A binder for the DUF4333 domain-containing protein of a Thermoleophilaceae bacterium faces a largely helical site where hydrocarbon side chains lie among polar and charged ones. It must bury the former without stranding the latter away from water. All structures and outcomes here are model predictions, untested by experiment.

Target: MTDHKKLRASGMAAALALALGLAACGGEKTDVSKPVEELNTSLKATGVTLDCPKEVDGGAGTDFECTFKGPGGDQKTTLTIKKQGDDLTVDGKDQKQFQTALEKSLGE

Starting nanobody: EVQLVESGGGLVQTGDSLRLSCAASGSIFSNDSMAWFRQAPGKQRELVARVVMSDITLYADFAKVRFTISRDTAKQTVYLQMSSLRPEDTAVYYCAVSTRDGDYWGQGTQVTVSS

Residues are numbered sequentially along each chain, without an antibody scheme, and all edits were to the nanobody. The starting design, which had no reliable pose on the target, served as the first lead.

## Mutant 1

N31→G, I56→L and R100→K changed one residue in each CDR, none with known contacts. The mutant was predicted to bind worse and was dropped. It too lacked a reliable pose, leaving no structural explanation.

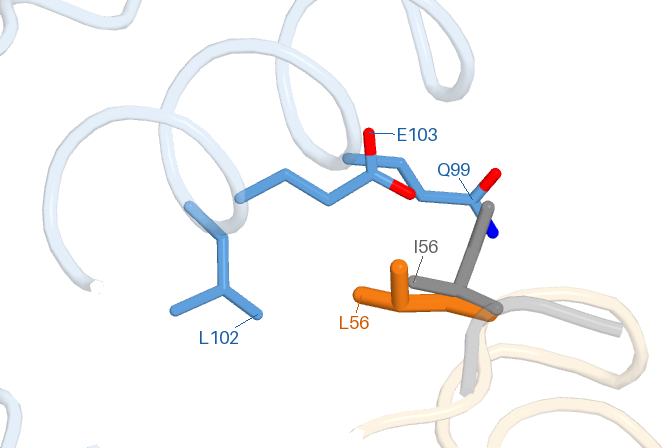
I56→L near target Q99, L102 and E103, with the old side chain gray, the new one orange and target residues blue. These views use one predicted model apiece and draw its polar contacts as dashes; a bond that most other predictions lack is treated as absent in the text.

## Mutant 2

F29→S and N31→F moved an aromatic ring along CDR1, while R100→K retained a positive charge in CDR3. The old residues had no established partners. Predicted binding worsened, again without a dependable pose, and the starting design stayed.

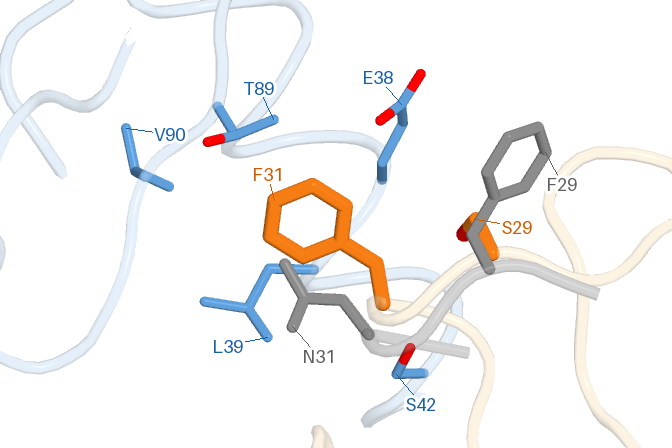
N31→F and F29→S, with target E38, L39, S42, T89 and V90.

## Mutant 3

M53→F in CDR2 came with S98→H and G102→D in CDR3, all at positions without defined contacts. This mutant was predicted to bind better and became the current lead.

A credible pose appeared. F53 nestled against target L39, S42, L43 and F98, and its backbone hydrogen-bonded to S42. Binder H98 rested on target A45, while D102 found no steady partner. A rigid ring burying hydrophobic surface was a plausible cause, though the edits were not separated.

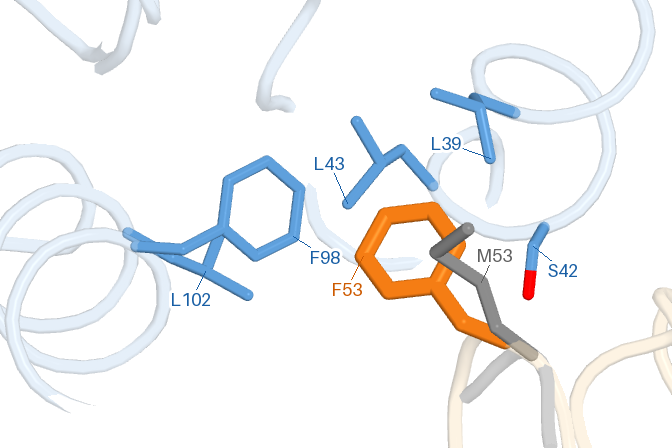
M53→F among target L39, S42, L43, F98 and L102.

## Mutant 4

D32→N neutralized a CDR1 residue with no steady target contact. The edit was predicted to be harmless but no help, and was not kept. N32 grazed target S42. Binder N31 gained a backbone-to-backbone hydrogen bond with S42 and lost its bond to the target E38 backbone, perhaps an even trade.

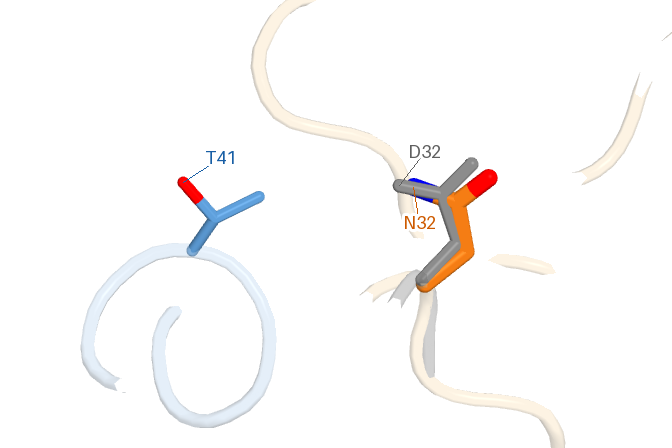
D32→N beside target T41.

## Mutant 5

N31→R replaced a residue hydrogen-bonded to target E38 and S42, and L58→E replaced one lying against target L102 and L106. The pair was predicted to be very harmful, and no reliable pose remained. A carboxylate facing two leucines is probably costly, and arginine may not have fitted where the small amide had.

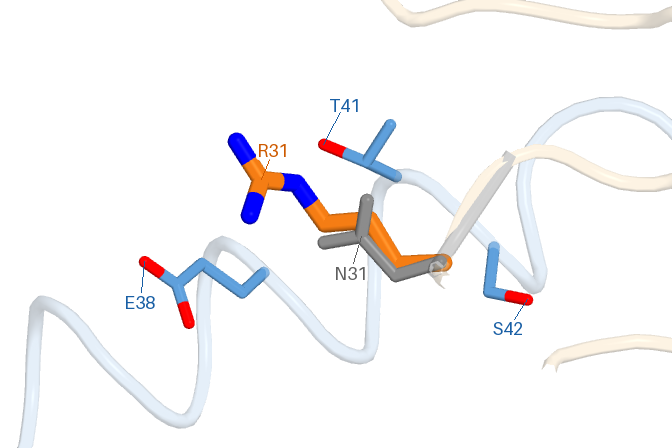
N31→R near target E38, T41 and S42.

## Mutant 6

V52→L, F53→I and T99→H were combined. V52 had brushed target S42, T46 and L102, F53 had occupied the patch around target L39, L43 and F98, and T99 had grazed target T41. Predicted binding was far worse, and the pose became uncertain. Branched isoleucine may have covered the patch less well than a flat ring, or the other, enlarged residues may have crowded it.

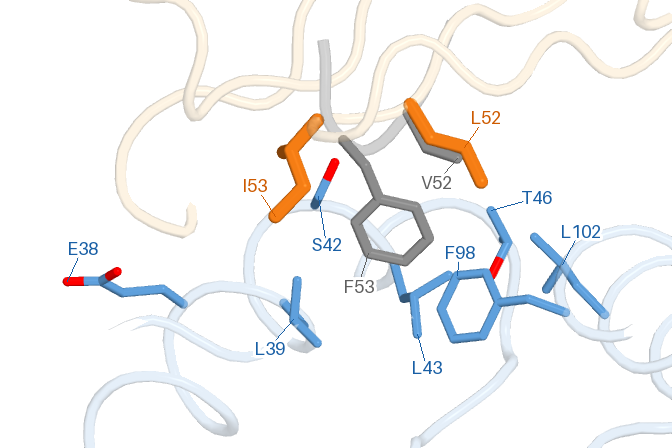
F53→I and V52→L, with target L39, S42, L43, T46 and F98.

## Mutant 7

S33→N enlarged a residue just touching target S42. R100→G removed a side chain resting on target T41, at a position whose backbone bonded to target K44. The mutant was predicted to bind much worse and had no convincing pose. Glycine could have loosened CDR3 as well as sacrificing packing.

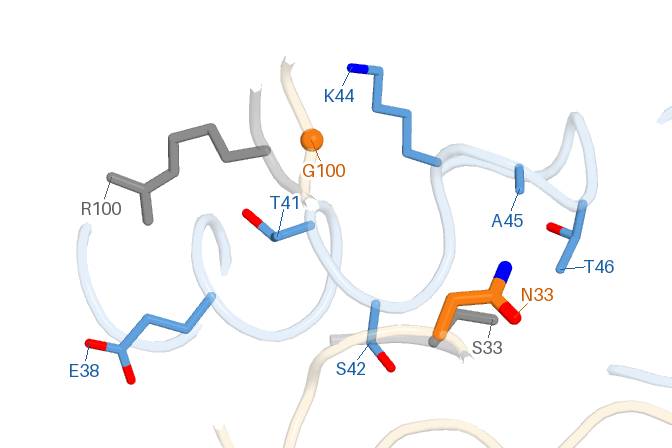
R100→G and S33→N, with target T41, S42 and K44.

## Mutant 8

F53→A cut the ring on target L39, L43 and F98 to a methyl group. Alongside came R100→L, at the contact with target T41 and K44, and D101→G, at a residue without steady partners. Predicted binding fell sharply, and the pose was no longer dependable. An uncovered hydrophobic patch was a likely contributor.

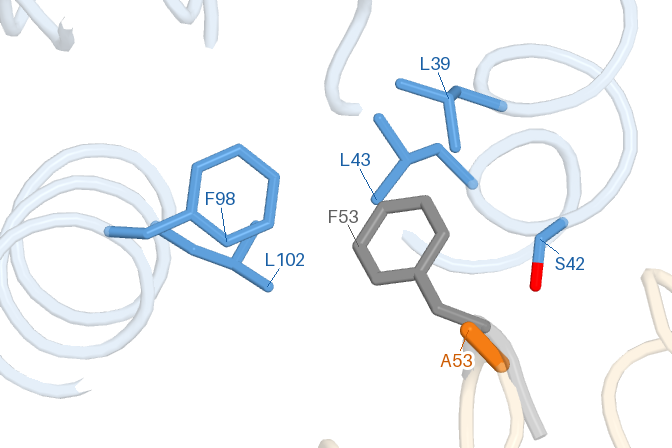
F53→A facing target L39, S42, L43, F98 and L102.

## Mutant 9

R50→L and T99→H altered light contacts, the first with target A45 and T46, the second with target T41. I56→E put a charge where isoleucine had lain against target Q95 and Q99. Together they were predicted to be very harmful, leaving no trustworthy pose. Glutamate may have been hard to bury there, although T99→H had also appeared in mutant 6.

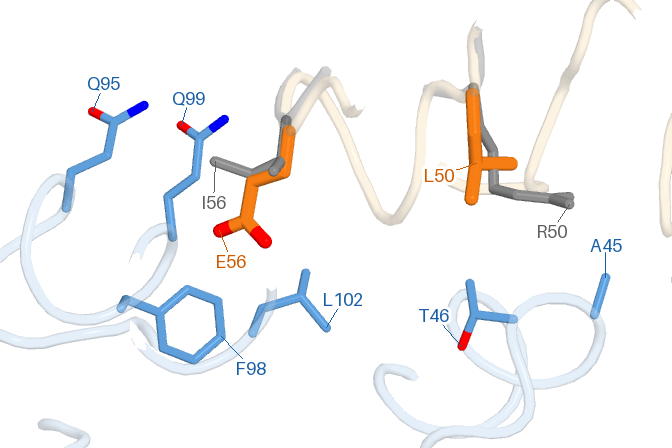
I56→E and R50→L, with target A45, T46, Q95 and Q99.

## Mutant 10

D55→F placed a ring where aspartate had only skimmed target Q95. It was predicted to bind worse, so mutant 3 remained the current lead. F55 packed against Q95, while binder I56 shifted from Q95 to target F98. Covering a polar amide with a ring that cannot replace its hydrogen bonds may have cost more than it gained.

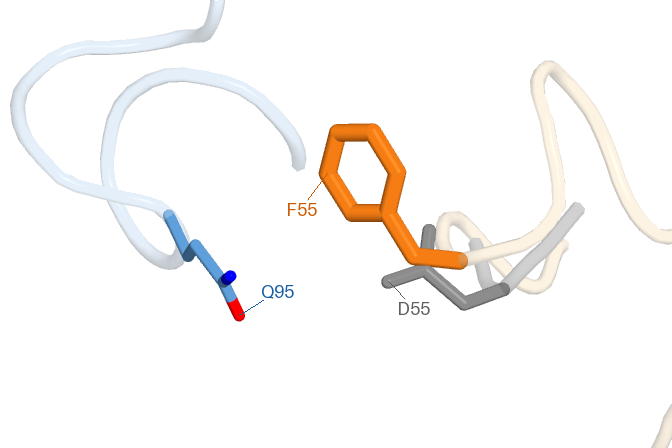
D55→F beside target Q95.

## Mutant 11

R50→F changed the light contact with target A45 and T46, and F53→W enlarged the ring on target L39, L43 and F98. Predicted binding declined, and the pose was unreliable. The patch may have been too small for tryptophan, but the edit at 50 could equally have been responsible.

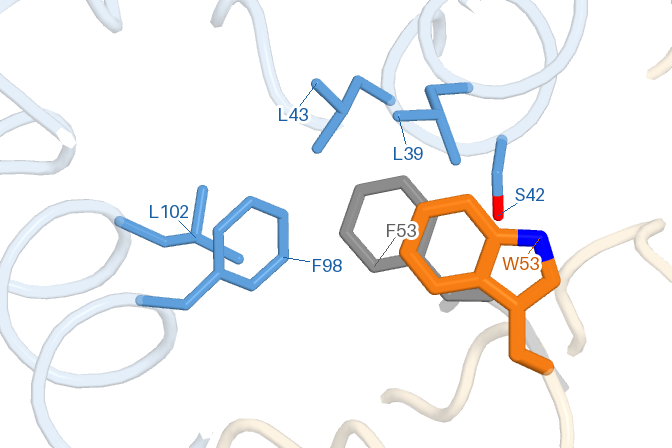
F53→W among target L39, S42, L43, F98 and L102.

## Mutant 12

D32→N and S54→G changed residues without steady contacts, while D55→R reversed the charge near target Q95. The combination was predicted to be helpful and became the current lead.

R55 formed a salt bridge with target D91 and a hydrogen bond to Q95. N32 brushed target T41 and S42, and G54 brushed S42. Elsewhere in the binder, N31 gained a backbone-to-backbone bond with S42, I56 moved from Q95 to target F98, and R100 paired with target E37. Arginine's reach and charge plausibly suited this polar edge where phenylalanine had not. D32→N alone had made little difference, but the contributions of G54 and R55 could not be separated.

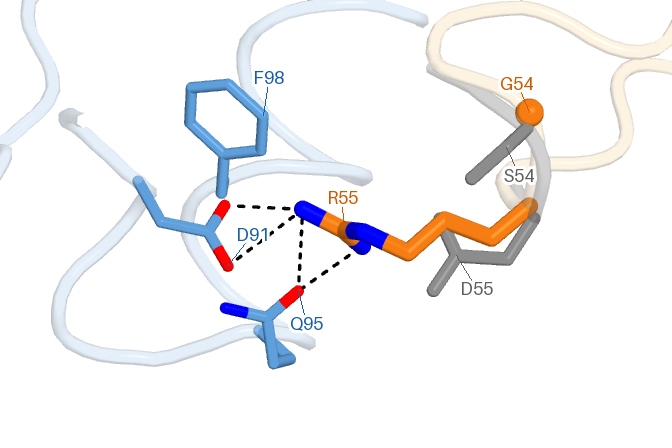
D55→R and S54→G, with target D91, Q95 and F98.

## Mutant 13

F29→S removed a CDR1 ring that had no steady target contact. Predicted binding improved, and this became the current lead. The contacts did not explain why: S29 also lacked a partner, binder N31 lost its backbone-to-backbone bond with target S42, and binder D61 approached the like-charged target E108. An indirect effect on loop shape was possible.

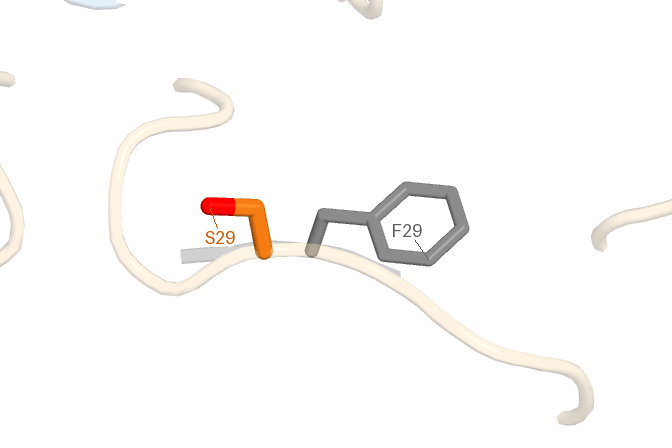
F29→S, with no target residue close enough to draw.

## Mutant 14

S33→T added a methyl group against target S42, F53→G deleted the side chain on target L39, L43 and F98, and L58→W added bulk against target L106. The mutant was predicted to bind far worse, with no credible pose. Losing the ring probably left a gap, and either larger residue could have clashed.

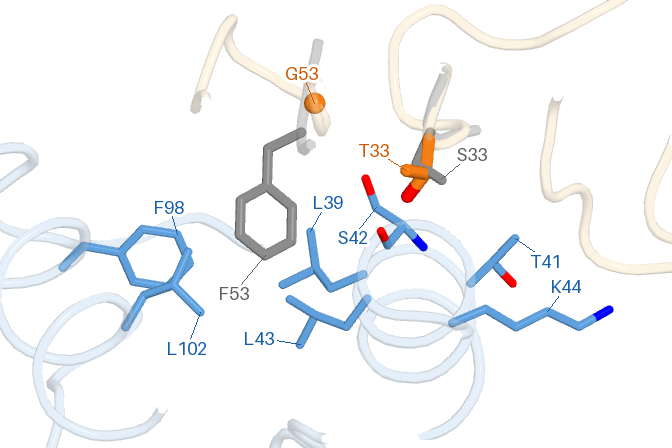
F53→G and S33→T, with target L39, S42, L43 and F98.

## Mutant 15

N31→D charged a residue whose backbone bonded to target S42. I56→V shortened the side chain on target F98 and Q99, and L58→F enlarged the one on target L106. The set was predicted to be very harmful, and the pose lost definition. Aspartate may have repelled nearby target E38, while the hydrophobic swaps may have spoiled a close fit.

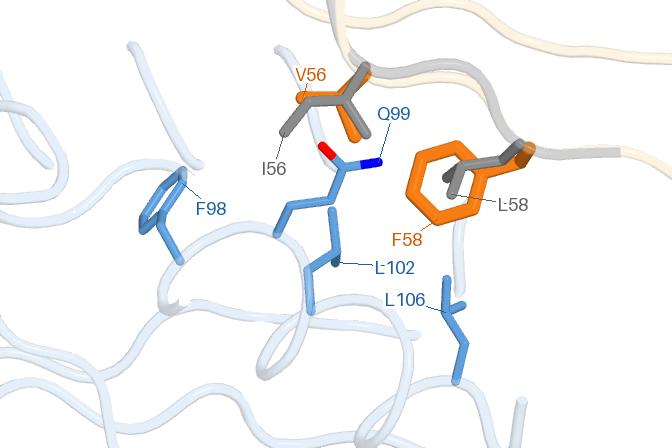
I56→V and L58→F, with target F98, Q99, L102 and L106.

## Mutant 16

T57→P replaced a CDR2 residue without steady contacts, and D102→E lengthened one just reaching target K44. This mutant was predicted to bind better and was kept.

P57 grazed target Q99, and E102 still only brushed K44. Binder N31 packed against target E38 and regained its backbone-to-backbone bond with S42, while binder D61 left target E108. Proline may have steadied the backbone between I56 and L58, though neither edit was tried alone.

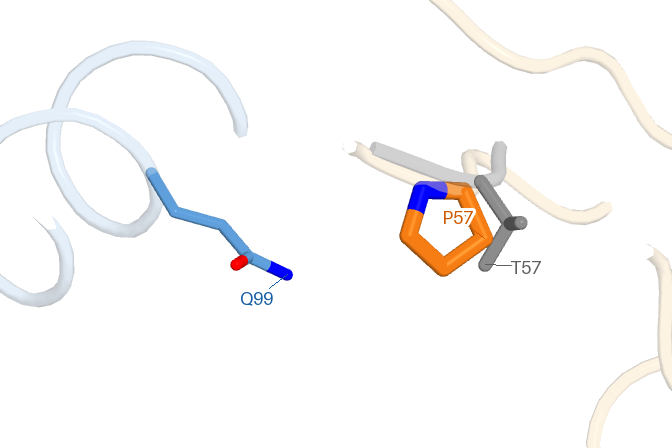
T57→P beside target Q99.

## The final design

Mutant 16 was the best overall, with a confidently modelled interface and far better predicted binding than the start. It carried F29→S, D32→N, M53→F, S54→G, D55→R, T57→P, S98→H and G102→E.

Final nanobody: EVQLVESGGGLVQTGDSLRLSCAASGSISSNNSMAWFRQAPGKQRELVARVVFGRIPLYADFAKVRFTISRDTAKQTVYLQMSSLRPEDTAVYYCAVHTRDEDYWGQGTQVTVSS

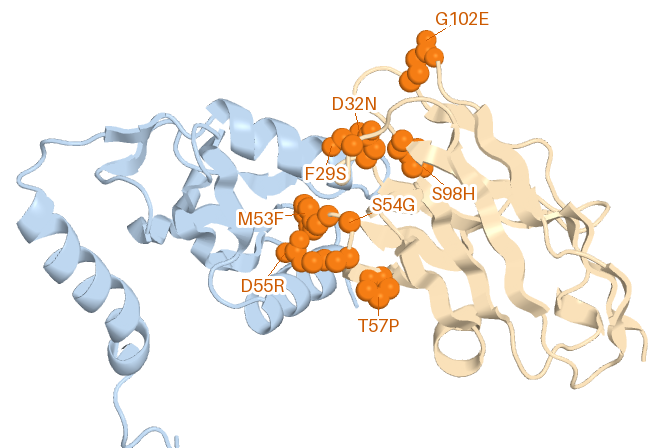
The final complex, with the target pale blue, the binder pale orange and side chains differing from the start as orange spheres.

## What the target wants

The predictions favored a hydrophobic CDR2 core: binder F53 on target L39, L43 and F98, I56 on target F98 and Q99, and L58 on target L102 and L106. Binder R50 and V52 added packing on target T46 and S42, respectively.

Around that core they favored matched polar groups. Binder R55 offered a long cation to target D91 and Q95, while the small, neutral N31 hydrogen-bonded to target S42. In CDR3, H98 covered target A45, the T99 and R100 backbones bonded to target K44, and D103 formed a salt bridge with that lysine.

The predictions disfavored a ring at binder position 55. Designs that replaced F53, N31 or R100, or charged or resized I56 or L58, also fared worse, but those edits always came in combination, so each individual preference remains an inference.